# Substitutions in a minibinder for an IrrE N-terminal-like domain protein

The target is an IrrE N-terminal-like domain-containing protein from Nocardioidaceae.

Target sequence: MKNTYSPWDELASLPHIDLVWERLSDRKGEYRHWEQRIALDPRMRRHQARSVLCHELRHVAACDVVTHCGRTNLLQERRADRDAARLLVDVHDLGEVVAAHGEHHPTLARDLGVSLHIVRTRLANLHPSELHYLRGRQGAIGA

Starting binder, an 84-residue minibinder: MSEEEALKIVRKAIKNVREGKKSKEDAHNELRDVIEEVVEGSKRKISDSYIQELNSLAYKAVYKGDEEALEELEEKLKAIIENQ

Every structure and binding outcome here comes from computational prediction, and none is measured.

## Ile51Leu

Is the binder predicted to bind the target better with Ile51Leu? Yes, far better. In the binder's third helix, Ile51 rests against the target's loop residues Pro42 and Arg43, while leucine keeps only the Arg43 contact. The contacts don't explain so large a gain, though leucine generally suits a helix better than isoleucine does. This variant becomes the parent, the design on which further substitutions are made and judged.

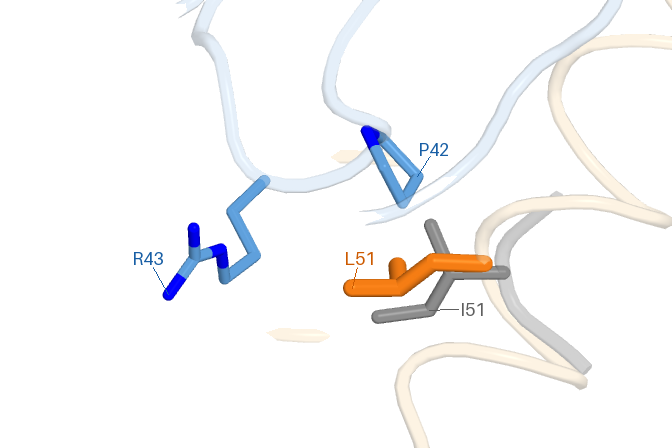
Ile51Leu beside the target's Pro42 and Arg43, with the old side chain in gray, the new one in orange and target residues in blue. The close-ups each come from a single predicted structure, whose polar contacts are dashed; a bond that most other predictions lack is treated as absent in the text.

## Arg32Leu

By the models' estimate, does Arg32Leu strengthen, weaken or preserve binding? It weakens it. Arg32, in the binder's second helix, lies against the target's Arg46 and hydrogen-bonds to the backbone of its Met44. Leucine keeps only the Arg46 contact, and the binder's Glu36 loses its hydrogen bond to the Arg46 backbone. A purely hydrophobic side chain may sit poorly in these polar surroundings, and the parent keeps arginine.

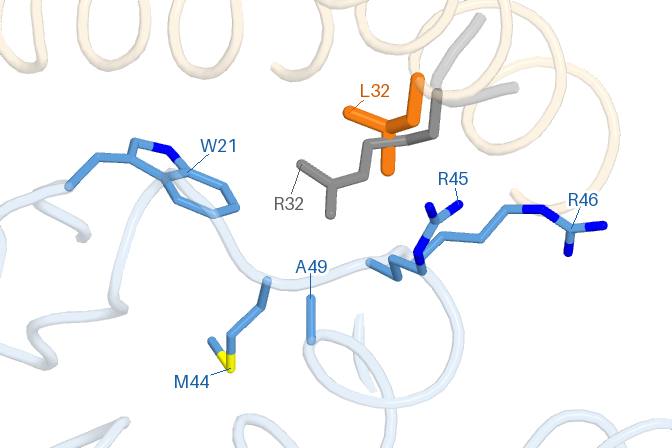
Arg32Leu with the target's Trp21, Met44, Arg45, Arg46 and Ala49.

## Asn55Leu

What is the expected binding outcome of Asn55Leu? Probably much weaker binding. Asn55, in the binder's third helix, touches the target's Trp21 and donates a hydrogen bond to the backbone of its Pro42. Leucine touches both residues but has no donor, which likely leaves that backbone carbonyl covered and without a partner. The binder's Arg32 and Glu36 also lose their hold on the target's Arg46, and Asn55 stays.

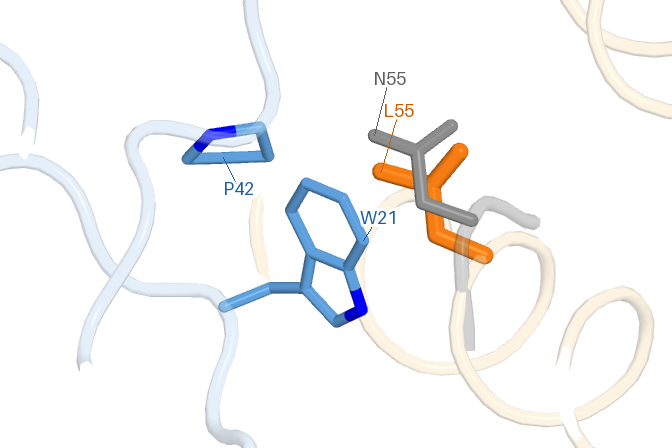
Asn55Leu next to the target's Trp21 and Pro42.

## Asp48His

Does Asp48His make this a weaker binder in the predictions? Yes, a far weaker one. Near the start of the binder's third helix, Asp48 forms a salt bridge with the target's Arg23. Histidine leans on Arg23 and the target's Arg43 but brings no negative charge. Simple contact seems a poor replacement for charge pairing in this arginine-rich patch, so the parent is unchanged.

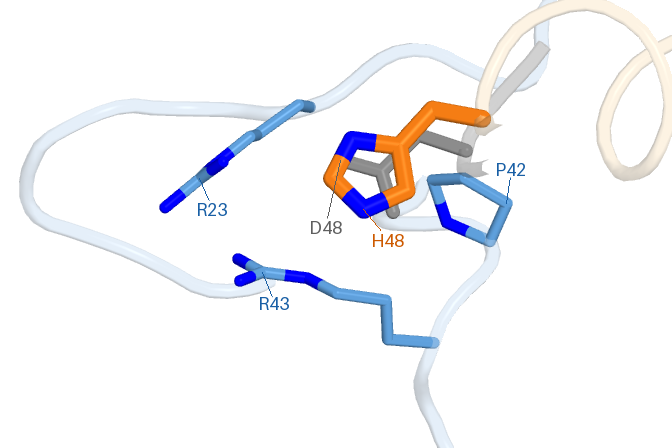
Asp48His with the target's Arg23, Pro42 and Arg43.

## Arg44Lys

Does Arg44Lys improve predicted binding? No, it is about the same. Position 44 lies in the loop between the binder's second and third helices, where neither residue makes lasting contact with the target. The substitution also conserves the positive charge, and it is not carried forward.

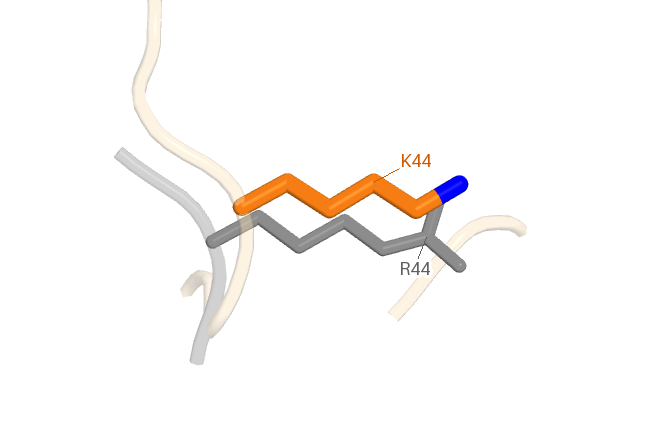
Arg44Lys on the binder, with no target residue near enough to draw.

## Asp48Glu

What is the best estimate of how Asp48Glu affects binding? Binding is predicted to weaken. Glutamate keeps the negative charge and still touches the target's Arg23, yet the salt bridge disappears. Its extra methylene probably puts the carboxylate out of position, suggesting that reach matters along with charge. A new contact between the binder's Tyr59 and the target's Leu19 does not make up the difference, and Asp48 remains.

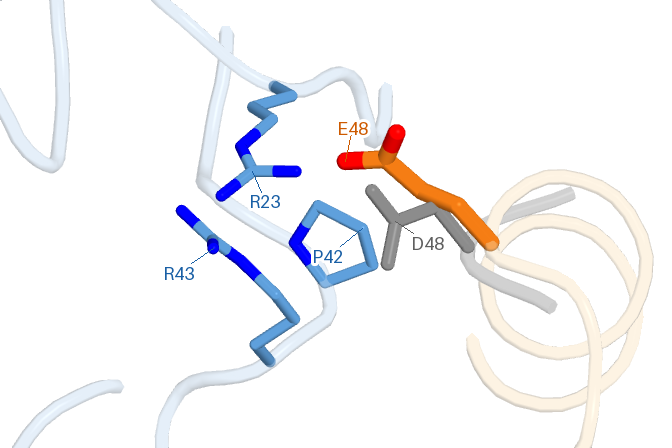
Asp48Glu near the target's Arg23, Pro42 and Arg43.

## Asp48Asn

What should we expect from Asp48Asn? Probably diminished binding. Asparagine is about the size of aspartate but neutral, and it trades the salt bridge with the target's Arg23 for a hydrogen bond to its Arg43. Histidine, glutamate and asparagine all lose that bridge and all fare worse, which points to a need for a short, charged side chain. The parent keeps aspartate.

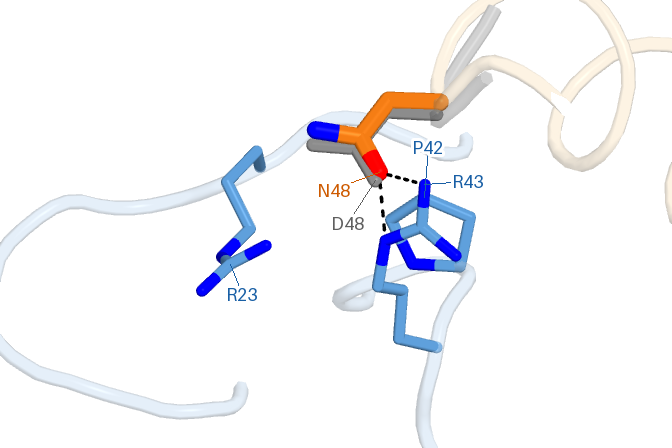
Asp48Asn alongside the target's Arg23, Pro42 and Arg43.

## Arg32Gln

Might Arg32Gln leave the binder weaker? No, it is predicted to be stronger. Like leucine, glutamine keeps the contact with the target's Arg46 and loses the hydrogen bond to its Met44 backbone, so that bond appears dispensable. Glutamine may succeed because it removes a positive charge beside the target's arginines while remaining polar and flexible. This variant, carrying Ile51Leu + Arg32Gln, is the new parent.

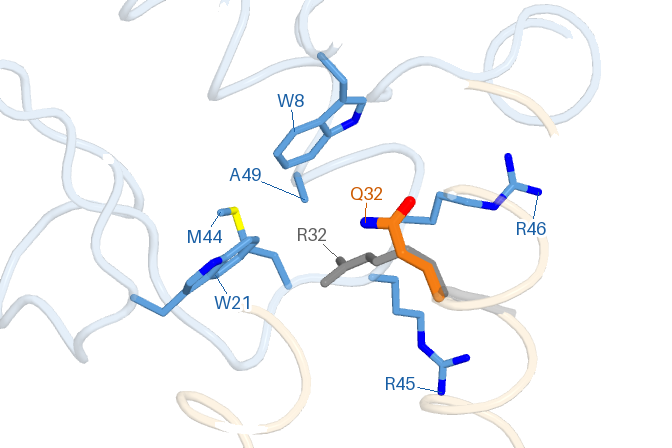
Arg32Gln with the target's Trp8, Trp21, Met44, Arg45, Arg46 and Ala49.

## Lys8Ser

Does the modelled binder do better with Lys8Ser? No, about the same. Lys8 belongs to the binder's first helix, and neither it nor serine holds any contact with the target. Shortening this side chain and removing its charge seems to matter little to the interface, and the substitution is set aside.

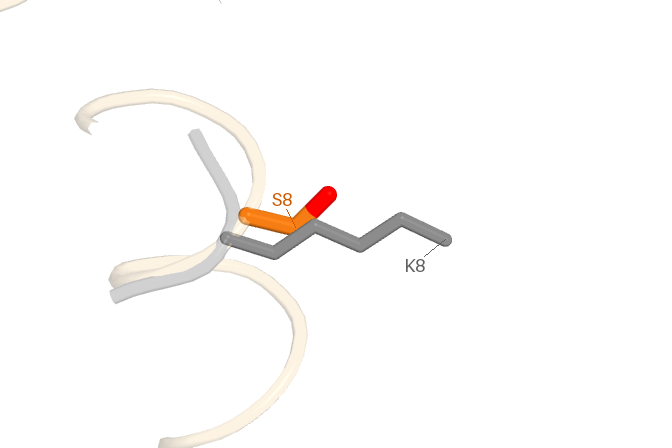
Lys8Ser on the binder, with no target residue close enough to show.

## Asn55Tyr

Is Asn55Tyr estimated to strengthen, weaken or preserve binding? It weakens it greatly, by this estimate. Tyrosine touches the target's Trp21 and Pro42 but, like leucine, gives up the hydrogen bond to the Pro42 backbone. Its hydroxyl sits at the far end of a rigid ring, probably too distant to stand in for the asparagine amide. Asn55 is retained.

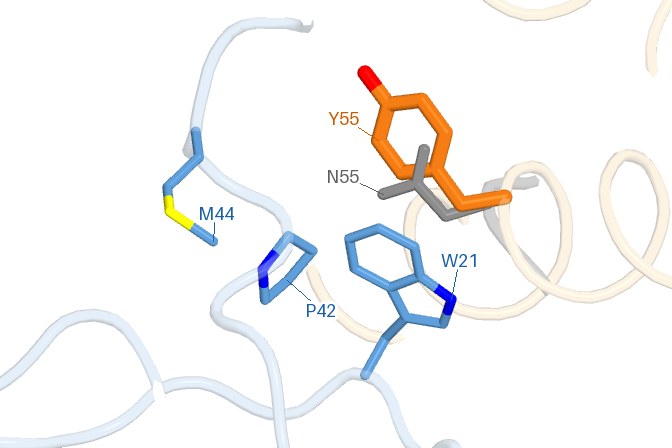
Asn55Tyr beside the target's Trp21, Pro42 and Met44.

## Leu51Phe

What outcome is expected for Leu51Phe? Probably unchanged binding. In the current parent, Leu51 only grazes the target's Pro42 and Arg43, and phenylalanine makes no consistent contact at all. Elsewhere, the binder's Glu36 gains a salt bridge to the target's Arg46, while the binder's Glu25 loses a hydrogen bond to the target's Ser6. Such shifts may cancel, and direct contact from position 51 seems to count for little. Leucine stays.

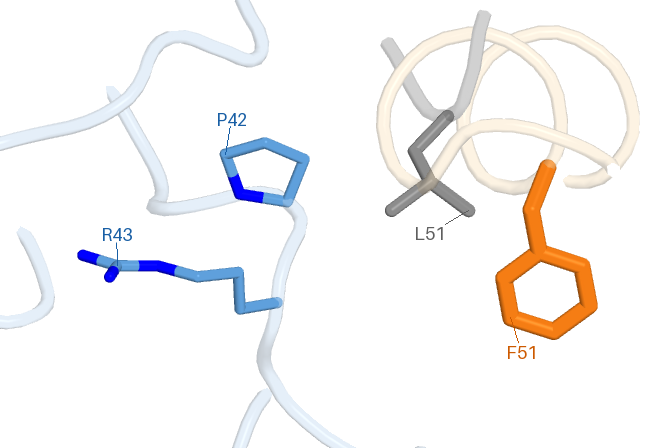
Leu51Phe with the target's Pro42 and Arg43.

## Tyr63Pro

Would Tyr63Pro be predicted to make a weaker binder? Yes, much weaker. Tyr63, late in the binder's third helix, lies against Trp8, Asp9 and Ala12 on a target helix and hydrogen-bonds to Asp9. With proline, the model cannot place the binder reliably, so no new contacts can be described. Proline removes the ring and hydroxyl and tends to disrupt helices, any of which could contribute. The parent keeps Tyr63.

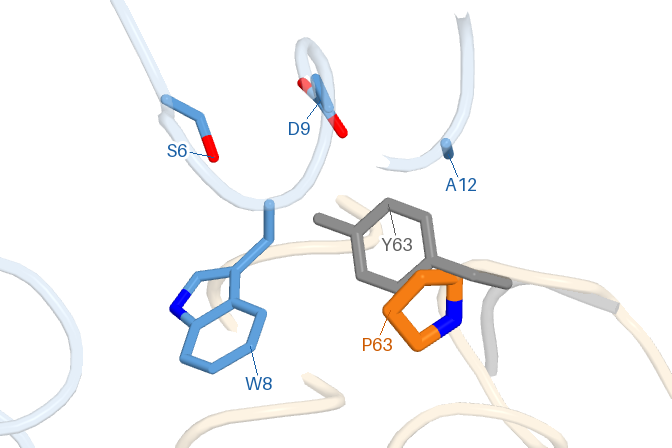
Tyr63Pro with the target's Ser6, Trp8, Asp9 and Ala12.

## Gln32His

Is computed binding better with Gln32His? No, far worse. The binder's Gln32 rests on the target's Arg46, whereas histidine leaves it and touches the target's Trp21. Histidine is polar too, but its rigid ring may be unable to follow the path glutamine takes. Shape seems to matter here as well as polarity, and Gln32 stays.

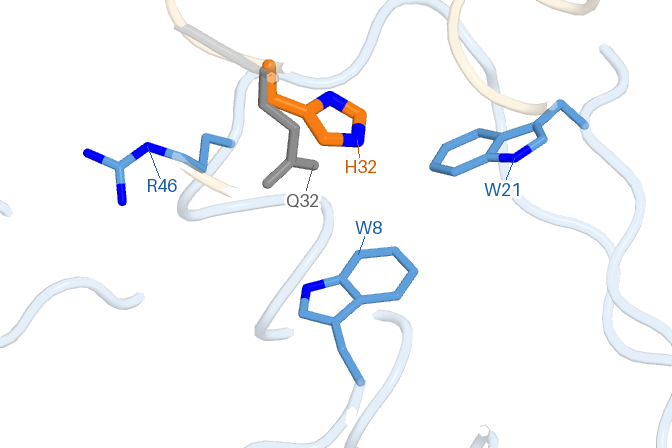
Gln32His near the target's Trp8, Trp21 and Arg46.

## Asn55Lys

By the best estimate, does Asn55Lys strengthen, weaken or preserve binding? It preserves it. Lysine touches the target's Trp21 and Pro42, keeps the hydrogen bond to the Pro42 backbone and adds one to the Met44 backbone. Leucine and tyrosine both lose the Pro42 bond, so a donor that reaches this loop looks like the key requirement. The added bond brings no clear gain, and the parent keeps asparagine.

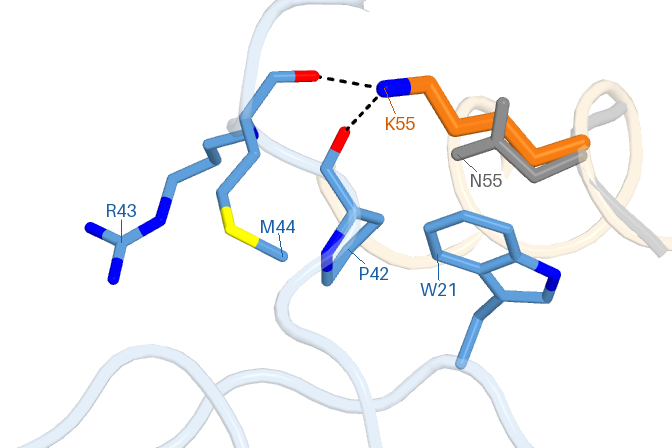
Asn55Lys with the target's Trp21, Pro42, Arg43 and Met44.

## Tyr59Phe

How is binding expected to respond to Tyr59Phe? It probably stays about the same. Tyr59, in the binder's third helix, sits against the target's Trp8 and Leu11. Phenylalanine keeps those contacts and also reaches the target's Ala12. The ring appears to do the work on this hydrophobic patch, with little help from the hydroxyl. The substitution is not adopted.

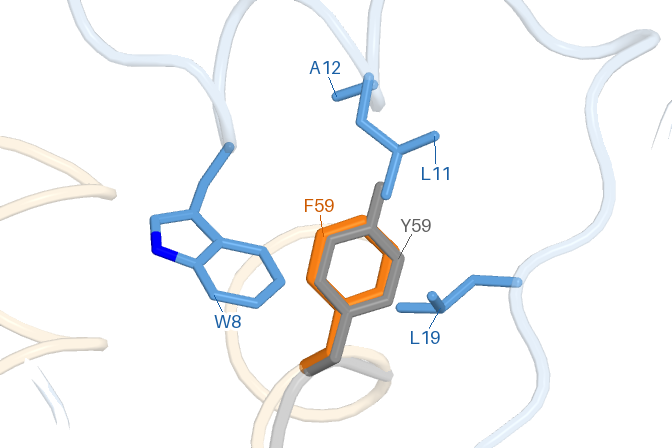
Tyr59Phe beside the target's Trp8, Leu11, Ala12 and Leu19.

## Glu36Gln

Does Glu36Gln weaken the binder, according to the predictions? No, the two are roughly equivalent. Glu36, in the binder's second helix, lies along the target's Arg45 and hydrogen-bonds to the backbone of its Arg46. Glutamine keeps the Arg45 contact without the hydrogen bond. Neither that bond nor the charge seems essential, perhaps because the binder's Asp33 and Glu40 already pair with these arginines. Glu36 remains in the parent.

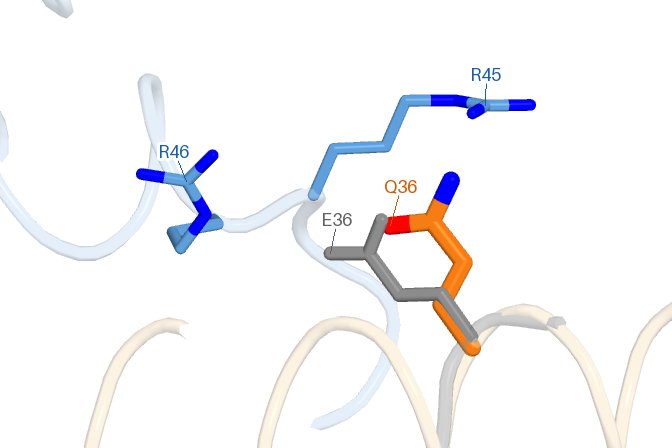
Glu36Gln next to the target's Arg45 and Arg46.

## Tyr63Leu

Is the binder predicted to bind better with Tyr63Leu? No, far worse. Once again, replacing the tyrosine leaves no trustworthy model of the complex. Leucine is comfortable in a helix, so helix disruption alone is unlikely to explain both results at this position. The ring against the target's Trp8 and Ala12, the hydrogen bond to its Asp9, or both probably anchor the binder. Tyr63 stays.

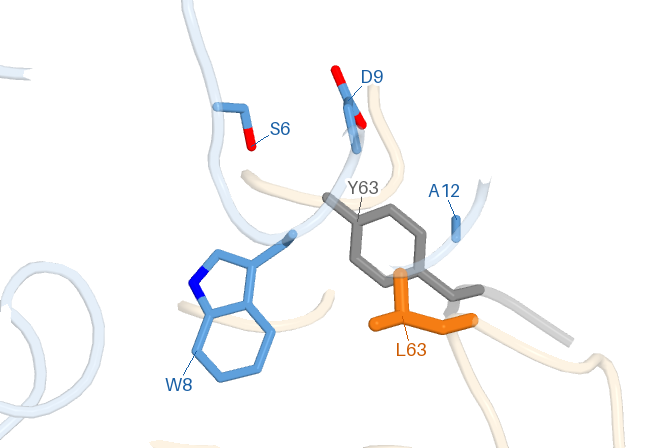
Tyr63Leu near the target's Ser6, Trp8, Asp9 and Ala12.

## Glu25Asp

What is the estimated effect of Glu25Asp on binding? Binding is predicted to strengthen. Early in the binder's second helix, Glu25 touches and hydrogen-bonds to the target's Ser6 and forms a salt bridge with its Arg50. Aspartate does the same, while the binder's Leu51 settles against the target's Arg43. These contacts don't clearly explain the gain, though a shorter side chain may give up less freedom on binding. This variant becomes the parent.

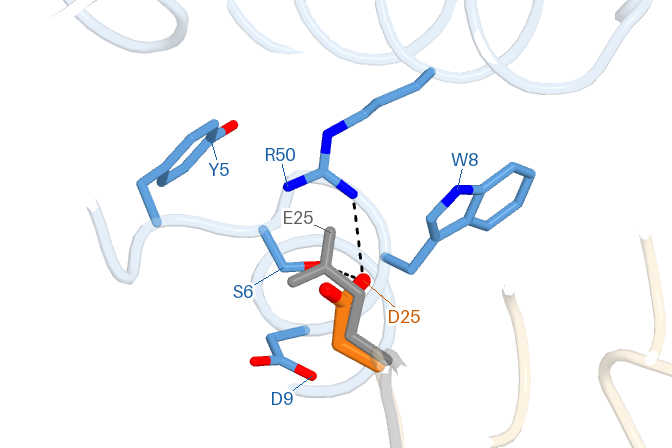
Glu25Asp with the target's Tyr5, Ser6, Trp8, Asp9 and Arg50.

## Ser47Thr

What binding outcome is expected from Ser47Thr? Probably no real change. Ser47 sits in the loop just before the binder's third helix, and neither serine nor threonine stays in touch with the target. The added methyl group apparently has little to act on, and the parent keeps serine.

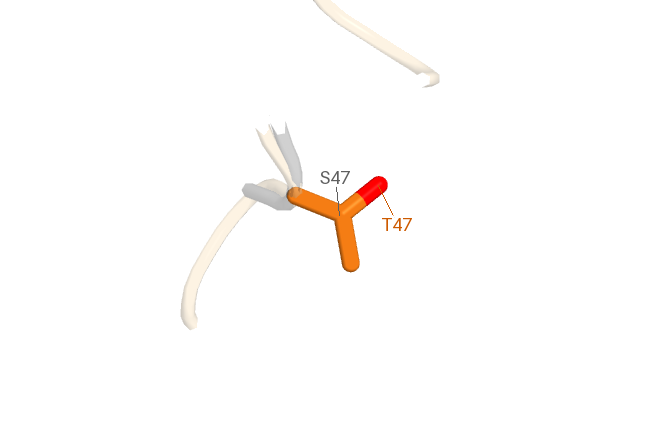
Ser47Thr on the binder, with no target residue near enough to appear.

## The resulting design

The best design carries Glu25Asp + Arg32Gln + Ile51Leu. It is predicted to bind far better than the starting binder, and its interface is modelled with confidence.

Final sequence: MSEEEALKIVRKAIKNVREGKKSKDDAHNELQDVIEEVVEGSKRKISDSYLQELNSLAYKAVYKGDEEALEELEEKLKAIIENQ

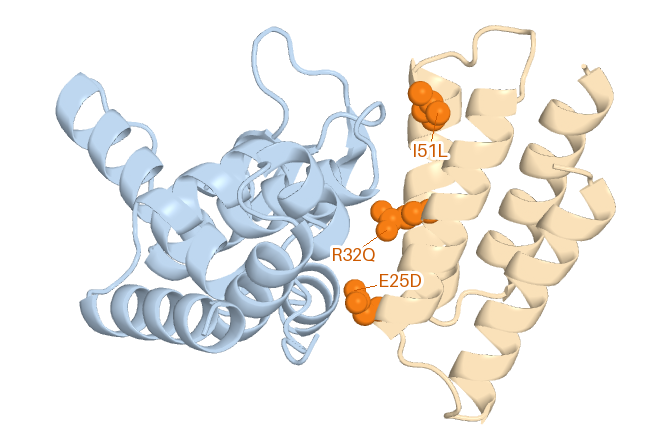
The whole final complex, with the target in pale blue, the binder in pale orange and the side chains that differ from the start as orange spheres.

## What this target wants from a binder

Along the binder's third helix, the predictions favor tyrosine at 63 against the target's Trp8, Asp9 and Ala12, and an aromatic ring at 59 against its Trp8 and Leu11. Position 55 needs a donor that reaches the target's Pro42 backbone, either asparagine or lysine. Position 48 needs aspartate to pair with the target's Arg23. At 51, leucine is preferred to isoleucine, and phenylalanine does about as well as leucine.

Along the second helix, they favor aspartate at 25, facing the target's Ser6 and Arg50, and a neutral, flexible glutamine at 32 against its Arg46. The binder's Asp33 and Glu40 form salt bridges with the target's Arg46 and Arg45, though neither is varied here. Position 36 accepts glutamate or glutamine.

The substitutions to avoid, by these predictions, are proline or leucine at 63, leucine or tyrosine at 55, leucine or histidine at 32, and anything that breaks the salt bridge at 48, even glutamate. Those tried at binder positions 8, 44 and 47, which make no lasting target contact, offer no expected gain.